User: What is the target, and where does the binder sit on it?

Reply: It is a DUF393 domain-containing protein from Nitrososphaeria, possibly a single domain of it. The site spans a helix and neighboring loops, mixing aromatic and charged side chains. All structures and binding effects here are computed predictions, not measurements.

User: The target sequence is: MEKENDKFHFPVLIYDNYCSSCSKFANVIYQLSKKKIEILGHFDIERSTELKELVFSNYPNDPTRMFWYVKRDRAYASRKGLVQVIMDLIGINLGLIRYENVQLVDQKFSKACYIGNNFYSRYGCGDDTKSVIKRISYLIRNTDSIRWNA

The starting minibinder, our first baseline, has 81 residues: GLSPERREQLYFIADRYFLRRWYREMQARRRAEKGITGEQAEKEMAQDAKEEEEDEPGRQVLIANGVDVEAAYQEYLRKWQ

Co-folded model of the target and the binder:
Amino acid sequence: MEKENDKFHFPVLIYDNYCSSCSKFANVIYQLSKKKIEILGHFDIERSTELKELVFSNYPNDPTRMFWYVKRDRAYASRKGLVQVIMDLIGINLGLIRYENVQLVDQKFSKACYIGNNFYSRYGCGDDTKSVIKRISYLIRNTDSIRWNA
Amino acid sequence: GLSPERREQLYFIADRYFLRRWYREMQARRRAEKGITGEQAEKEMAQDAKEEEEDEPGRQVLIANGVDVEAAYQEYLRKWQ
């Protein structure tokens, strides 16, 4: 009887897959983890909806404003998530933590983030300096953690 | 006809709109189930209303491109029950 027949891989980094800098961040983490940290887009319906429903069903705020580092019983947003990611990266690269490898499934990353008017840039696709600064400031000021049952 | 780039933009708008709407509806159910009322409920509802207003332009783009938003949302929900 194998205990590892879990429905989901852990750990998972959930990020805004319609934001190019956020997507870069997620891919760097995936590579630095030697492909042991799975990355899933917030808006990737096919692969991640069931996990997101389980993790966020009792979360009172909009989870899409932050990236989340998800473990079997906890999920960590923003600053708390970054701390957990860094600790795991250190542990993985020192050989102290063993996670299974993940084959990164080709996800739909919207290449049409920029639409050429102000409407679409307000939804977090902005590549301009002010939008990036505002997003980083938000992530510094806003953090959270969730206990959830697998 | 729609160009491939325009079609992908519509998918982006729809994905963002439906998921954010689904979360807000899930929050409303949570409040009802747990009996959350008073100042906390008012704060959460005000935030939901603000987010709904932020999403209205996306909803209007979908309508302008022939999407029956309510029917499409019900299909979205059915797909991921």
């Amino acid at each position: 009887m194998e205990k590892e027949n879990d429905k989901f891989h852990f750990p998972v980094l959930i990020y805004d897959n319609y934001c190019s800098s956020c997507s870069k961040f997620a891919n760097v983490i995936y590579q630095l983890s030697k492909k042991k940290i799975e990355i899933l887009g917030h808006f990737d319906i096919e692969r991640s909806t069931e996990l997101k429903e389980l993790v966020f069903s009792n979360y009172p705020n909009d989870p899409t404003r932050m990236f989340w580092y998800v473990k079997r019983d906890r999920a960590y947003a923003s600053r708390k998530g970054l701390v957990q990611v860094i600790m795991d990266l250190i542990g993985i690269n020192l050989g102290l933590i063993r996670y299974e490898n993940v084959q990164l499934v080709d996800q739909k990353f919207s290449k049409a983030c920029y639409i050429g008017n102000n409407f679409y840039s307000r939804y977090g696709c902005g590549d301009d300096t002010k939008s990036v600064i505002k997003r980083i400031s938000y992530l510094i000021r806003n953090t959270d953690s969730i206990r959830w049952n697998a | 006809g729609l160009s491939p780039e325009r079609r992908e933009q519509l998918y982006f708008i729809a994905d963002r709109y439906f998921l954010r709407r689904w979360y807000r509806e899930m929050q409303a159910r949570r409040r009802a189930e747990k009996g959350i009322t008073g100042e906390q409920a008012e704060k959460e509802m005000a935030q939901d209303a603000k987010e709904e207003e932020e999403d209205e332009p996306g909803r209007q783009v979908l309508i302008a491109n022939g999407v029956d938003v309510e029917a499409a949302y019900q299909e979205y929900l059915r797909k991921w029950q």

What is mutating binder leucine 19 to isoleucine and arginine 20 to aspartate likely to do to binding?

Reply: Likely diminish it. In the binder's first helix, Leu19 rests against target Phe43, and Arg20 forms a salt bridge with target Asp62. The mutant has no reliable pose, and the effects of altered branching and reversed charge cannot be separated.

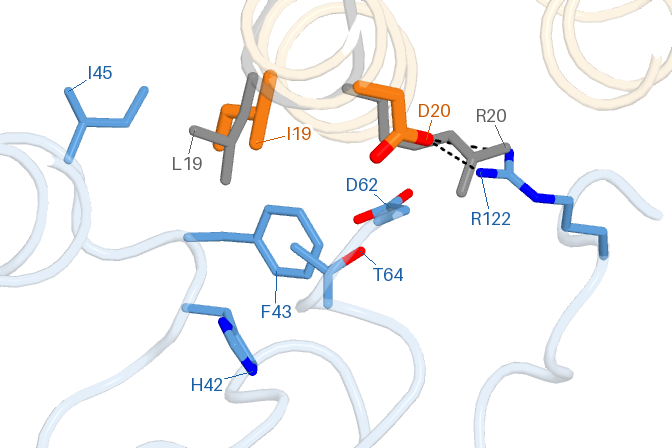
Leucine 19 to isoleucine and arginine 20 to aspartate, with old side chains gray, new ones orange, and target residues, including Phe43 and Asp62, blue. Dashes in these pictures mark polar contacts in a single prediction; the discussion ignores those that don't recur across predictions.

User: Might the leucine 19 to glutamine mutant be expected to bind more poorly?

Reply: Yes, poorer binding is expected. Its placement is uncertain, but a polar amide is plausibly a worse partner than leucine for the ring of target Phe43.

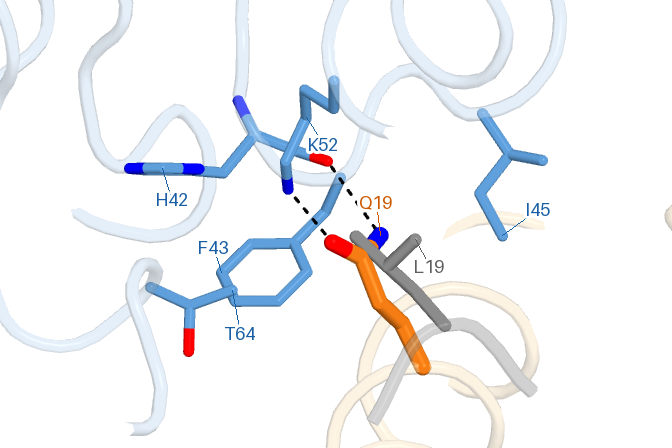
Leucine 19 to glutamine, with target His42, Phe43 and Thr64.

User: Where does proline 57 to arginine land relative to the baseline?

Reply: On par in the predictions, so it is not kept. Pro57, in the binder's second helix, grazes target Arg122 and Tyr123. Arginine lies against target Phe119 instead, without evident benefit.

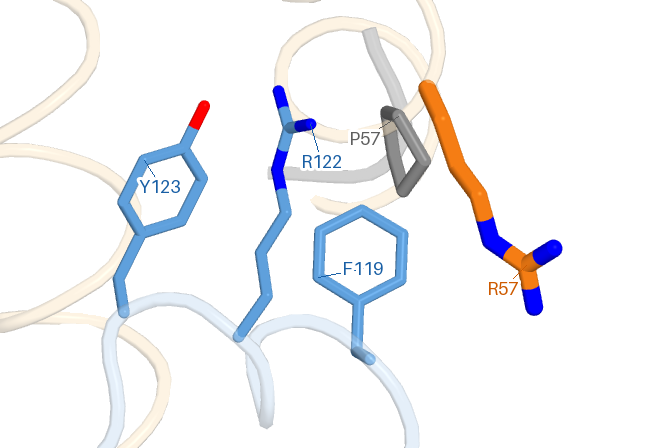
Proline 57 to arginine, with target Phe119, Arg122 and Tyr123.

User: Evaluate the effect of tyrosine 23 to glycine on affinity.

Reply: Predicted affinity falls sharply. Binder Tyr23 nestles against target Phe56, Pro63 and Thr64. The mutant cannot be placed reliably, but glycine removes that ring and may also loosen the first helix.

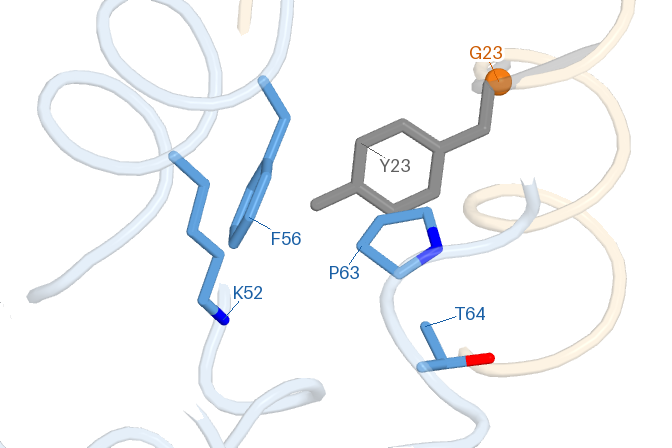
Tyrosine 23 to glycine, overlaid on the earlier pose, with target Phe56, Pro63 and Thr64.

User: What are arginine 16 to glycine and lysine 34 to serine likely to do?

Reply: Likely diminish binding greatly, leaving no dependable pose. In the binder's first helix, Arg16 lies against target Phe43 and Tyr123, while Lys34 only brushes target Asn58. That makes the arginine the likelier loss, though neither mutation is isolated.

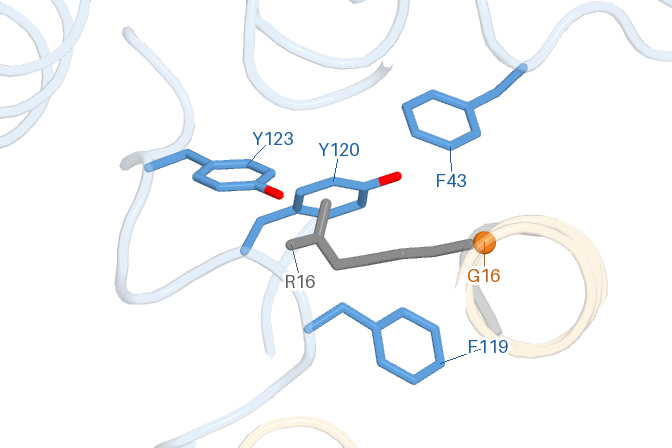
Arginine 16 to glycine, with target Phe43 and Tyr123.

User: Might phenylalanine 12 to tryptophan be expected to weaken binding?

Reply: Yes, much poorer binding is expected. Binder Phe12, on the first helix, meets target Tyr18. The larger indole may not fit there, though no trustworthy pose is available to show it.

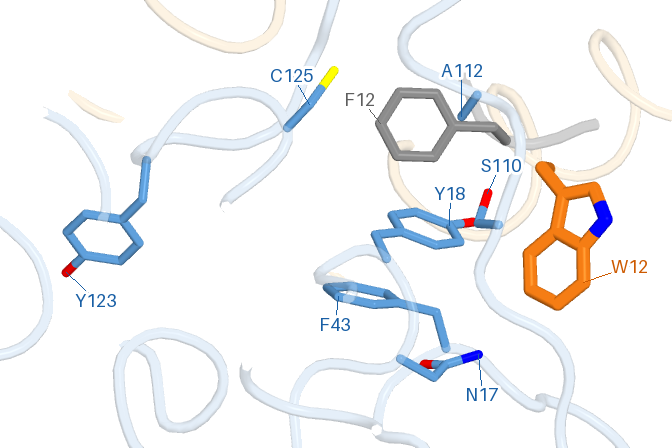
Phenylalanine 12 to tryptophan, with target Tyr18, Ala112 and Cys125.

User: Where does tyrosine 23 to phenylalanine with glutamine 47 to glutamate land?

Reply: Far below the baseline in predicted binding, with its placement unresolved. Binder Tyr23 loses its hydroxyl beside target Phe56, Pro63 and Thr64. Binder Gln47, on the second helix, has no lasting target contact. The hydroxyl may matter, but so may adding negative charge.

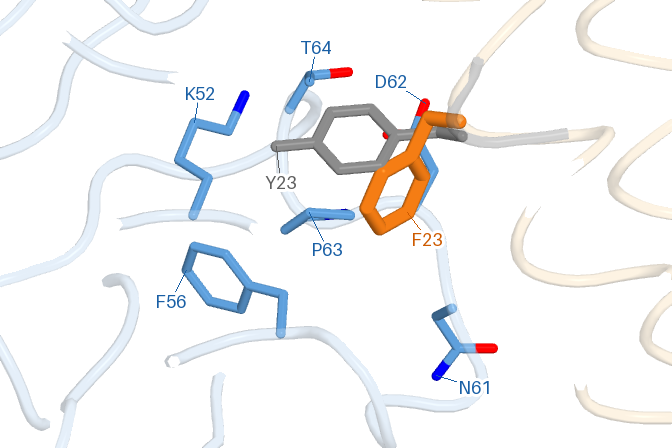
Tyrosine 23 to phenylalanine, with target Phe56, Pro63 and Thr64.

User: Evaluate the effect of phenylalanine 12 to methionine.

Reply: Predicted affinity increases greatly, and this becomes the baseline. Methionine keeps the contact with target Tyr18 while the binder shifts. Binder Arg16 gains a salt bridge to target Asp16, and binder Asp15 and Leu19 reach target Phe43 and His42, respectively. A flexible, nonpolar chain may let the helix settle where a rigid ring cannot.

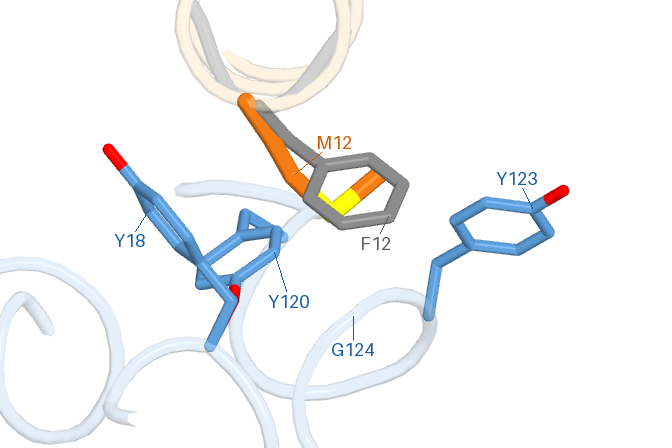
Phenylalanine 12 to methionine, with the old binder overlaid on the new pose beside target Tyr18, Tyr120 and Tyr123.

User: What's tyrosine 11 to lysine likely to do to binding?

Reply: Likely enhance it, so it joins the baseline. Binder Tyr11 only skims target Tyr18, whereas lysine, long and tipped with an amine, hydrogen bonds to it. Along the same helix, binder Gln9 and Ile13 gain contacts with target Tyr120 and Tyr123, and binder Arg16 hydrogen bonds to the backbone of target Gly124.

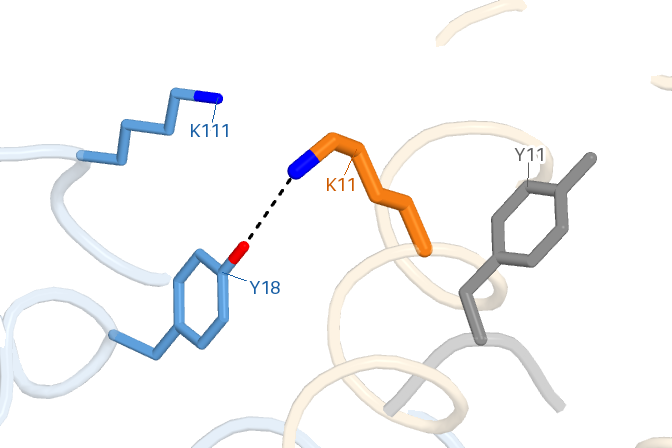
Tyrosine 11 to lysine, with target Tyr18 and Lys111.

User: Might a mutant with arginine 6 to glutamate and tryptophan 80 to methionine bind more poorly?

Reply: No; it is predicted to bind better, and both mutations carry forward. In the baseline's third helix, Trp80 touches target Thr49; methionine also reaches target Ile45, a suitable nonpolar partner. Binder position 6 stays at the fringe, near target Tyr120. Elsewhere, binder Glu51 loses an unfavorable approach to target Asp62, though some hydrogen bonds go too. Neither mutation can take sole credit.

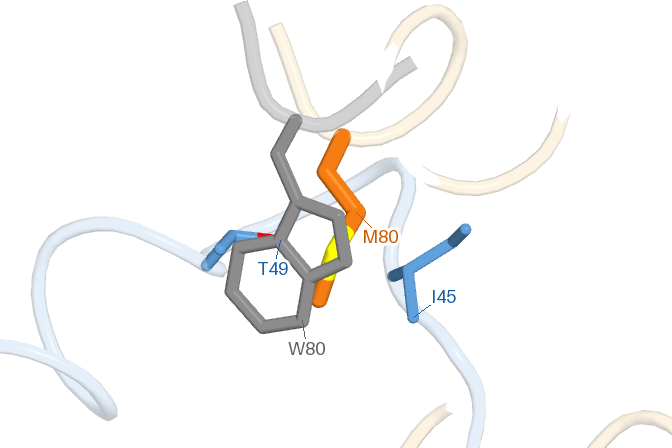
Tryptophan 80 to methionine, with target Ile45 and Thr49.

User: Where does arginine 20 to tyrosine with methionine 80 to tyrosine land?

Reply: Far below the baseline, as modeled. Binder Tyr20 trades the salt bridge with target Asp62 for contacts with target Thr64, Arg122 and Tyr123. Binder Tyr80 keeps target Ile45 and Thr49 and adds Glu46. Binder Glu51 again approaches target Asp62, so poorer charge pairing may contribute, but either mutation could be responsible.

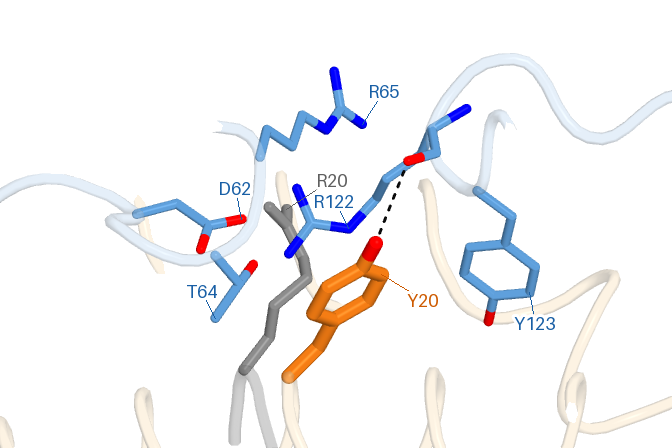
Arginine 20 to tyrosine, with target Asp62, Thr64, Arg122 and Tyr123.

User: Evaluate the effect of tryptophan 22 to glycine.

Reply: Computed affinity decreases steeply. Trp22, on the binder's first helix, covers Thr49 and Glu53 of the target helix. Glycine offers no replacement, and binder Leu19, Met26 and Tyr76 also lose contacts, suggesting that the ring supports the surrounding interface.

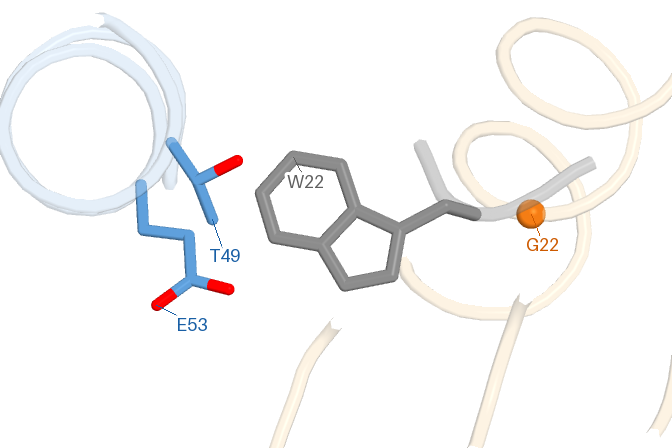
Tryptophan 22 to glycine, with target Thr49 and Glu53.

User: What are methionine 12 to valine and arginine 20 to aspartate likely to do?

Reply: Likely nothing overall, so the baseline stays. In a shifted pose, binder Val12 keeps target Tyr18 but exchanges target Cys113 and Cys125 for Ala112. Binder Asp20 sits unfavorably near target Asp62, yet forms a salt bridge with target Arg122 and a hydrogen bond with target Tyr123. These new partners may offset the lost ones.

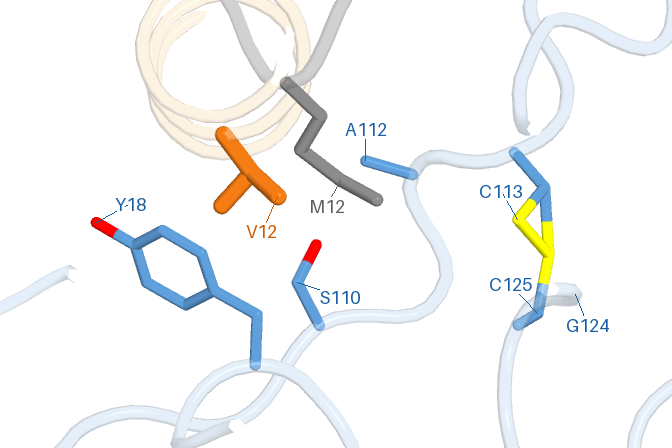
Methionine 12 to valine, with target Tyr18, Ala112, Cys113 and Cys125.

User: Might glutamine 27 to threonine with tyrosine 76 to methionine weaken binding?

Reply: Yes, poorer binding is expected. Gln27, on the binder's first helix, hydrogen bonds to the backbone of target Phe56, Tyr59 and Asn61; the shorter threonine scarcely reaches that stretch. On the binder's third helix, Met76 preserves tyrosine's contact with target Ile45. The lost bonds are a plausible cause, though not an isolated one.

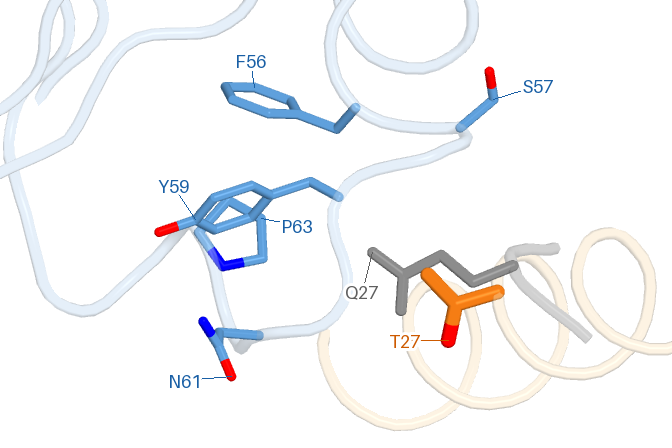
Glutamine 27 to threonine, with target Phe56, Tyr59 and Asn61.

User: Where does methionine 26 to leucine land?

Reply: On par in predicted binding, and methionine stays. Binder Met26 lies across target Glu53, Phe56 and Ser57. Leucine loses Phe56 but keeps the others, so a similarly sized nonpolar chain seems sufficient.

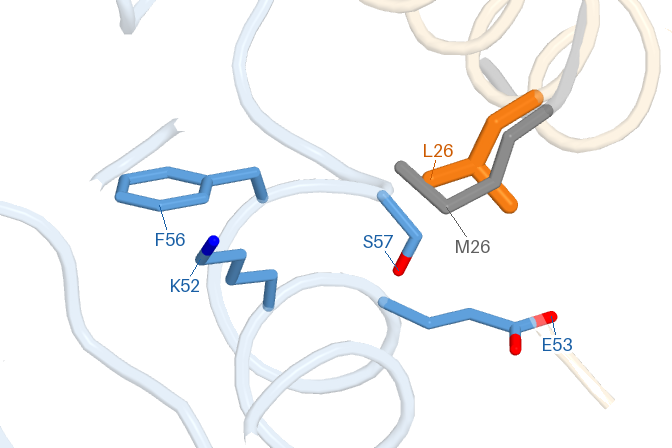
Methionine 26 to leucine, with target Glu53, Phe56 and Ser57.

User: Evaluate the effect of tryptophan 22 to alanine.

Reply: Predicted affinity decreases. Alanine cannot maintain the ring's contacts with target Thr49 and Glu53, and binder Leu19 loses target His42. The penalty is smaller than with glycine, perhaps because alanine better supports a helix.

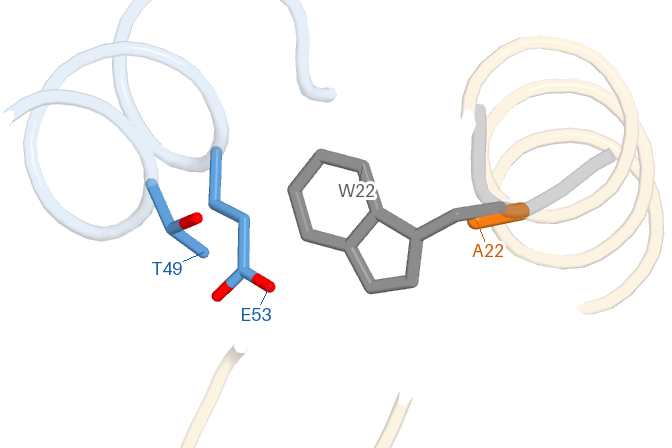
Tryptophan 22 to alanine, with target Thr49 and Glu53.

User: What are arginine 16 to serine and leucine 19 to phenylalanine likely to do?

Reply: Likely diminish binding severely. Binder Ser16 still touches target Phe43 but cannot form the salt bridge with target Asp16. The bulkier binder Phe19 swaps target His42 for Lys52. The pose shifts, and binder Lys11 loses its hydrogen bond to target Tyr18. Lost charge, added bulk or both could be to blame.

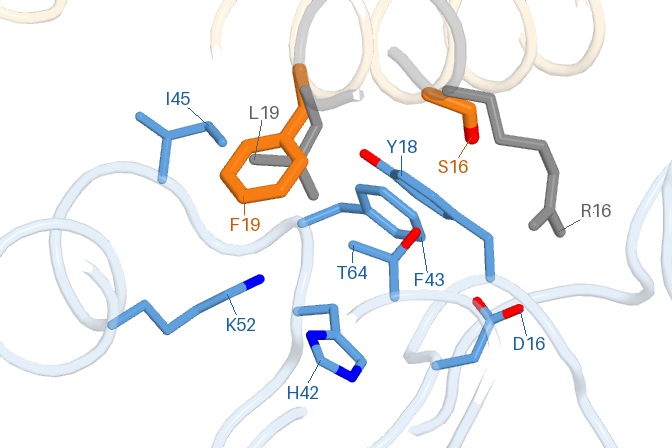
Arginine 16 to serine and leucine 19 to phenylalanine, with target Asp16, His42, Phe43 and Lys52.

User: Might the glutamine 27 to arginine mutant bind more poorly?

Reply: No; similar binding is expected, and the baseline is unchanged. Arginine keeps the backbone hydrogen bond to target Asn61 and lies along target Pro60 and Asn61, which may compensate for glutamine's other bonds.

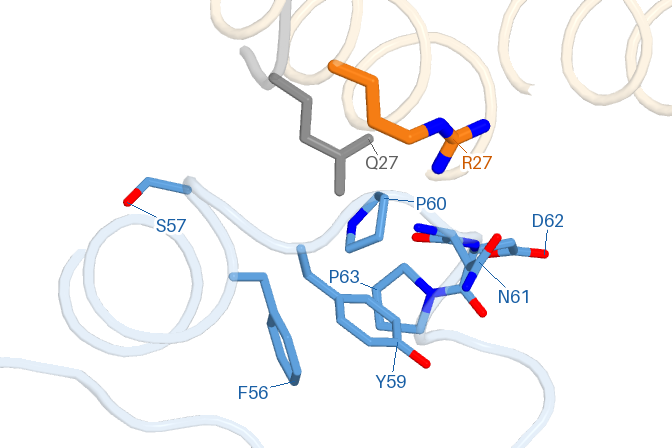
Glutamine 27 to arginine, with target Phe56, Tyr59, Pro60 and Asn61.

User: Where does leucine 19 to alanine land?

Reply: Far below the baseline in the predictions. Binder Leu19 fits among target His42, Phe43 and Thr64, whereas alanine reaches only Phe43. It probably leaves a gap that new contacts elsewhere cannot make up for.

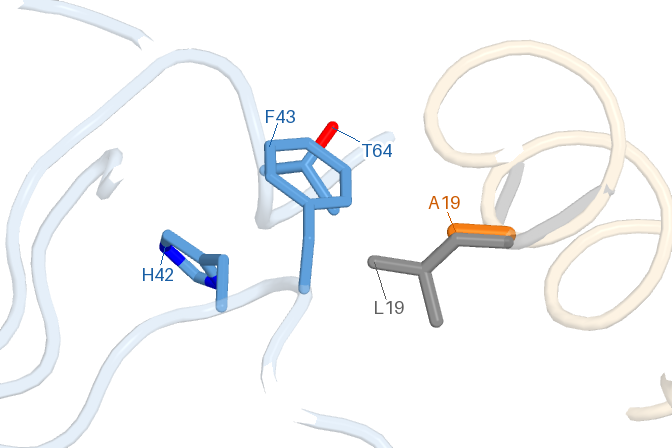
Leucine 19 to alanine, with target His42, Phe43 and Thr64.

User: Which design is best overall?

Reply: The one combining arginine 6 to glutamate, tyrosine 11 to lysine, phenylalanine 12 to methionine and tryptophan 80 to methionine. It has a confidently modeled interface and is predicted to bind far better than the start.

Its sequence is: GLSPEEREQLKMIADRYFLRRWYREMQARRRAEKGITGEQAEKEMAQDAKEEEEDEPGRQVLIANGVDVEAAYQEYLRKMQ

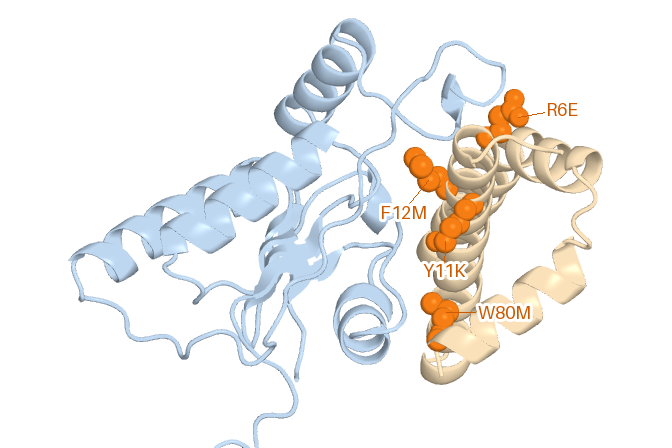
The final complex, with the target pale blue, the binder pale orange, and side chains that differ from the start as orange spheres.

User: What does this target want from a binder?

Reply: The predictions favor an interface carried by the binder's first helix. Beside target Tyr18, they prefer lysine at binder position 11 and flexible methionine at 12. Binder Leu19 supplies nonpolar bulk against target Phe43, while binder Trp22 and Tyr23 lay large rings against the target helix and adjoining loop. Binder position 26 accepts methionine or leucine, and 27 suits glutamine or arginine, both able to reach the target backbone.

Less certainly, paired mutations support binder Arg16 opposite target Asp16, and binder Glu6 together with Met80. Binder Arg20 pairs with target Asp62, although aspartate is tolerated there alongside binder Val12.

On the binder, the predictions argue against aromatic bulk at 12, alanine or glutamine at 19, and stripping the rings from 22 or 23.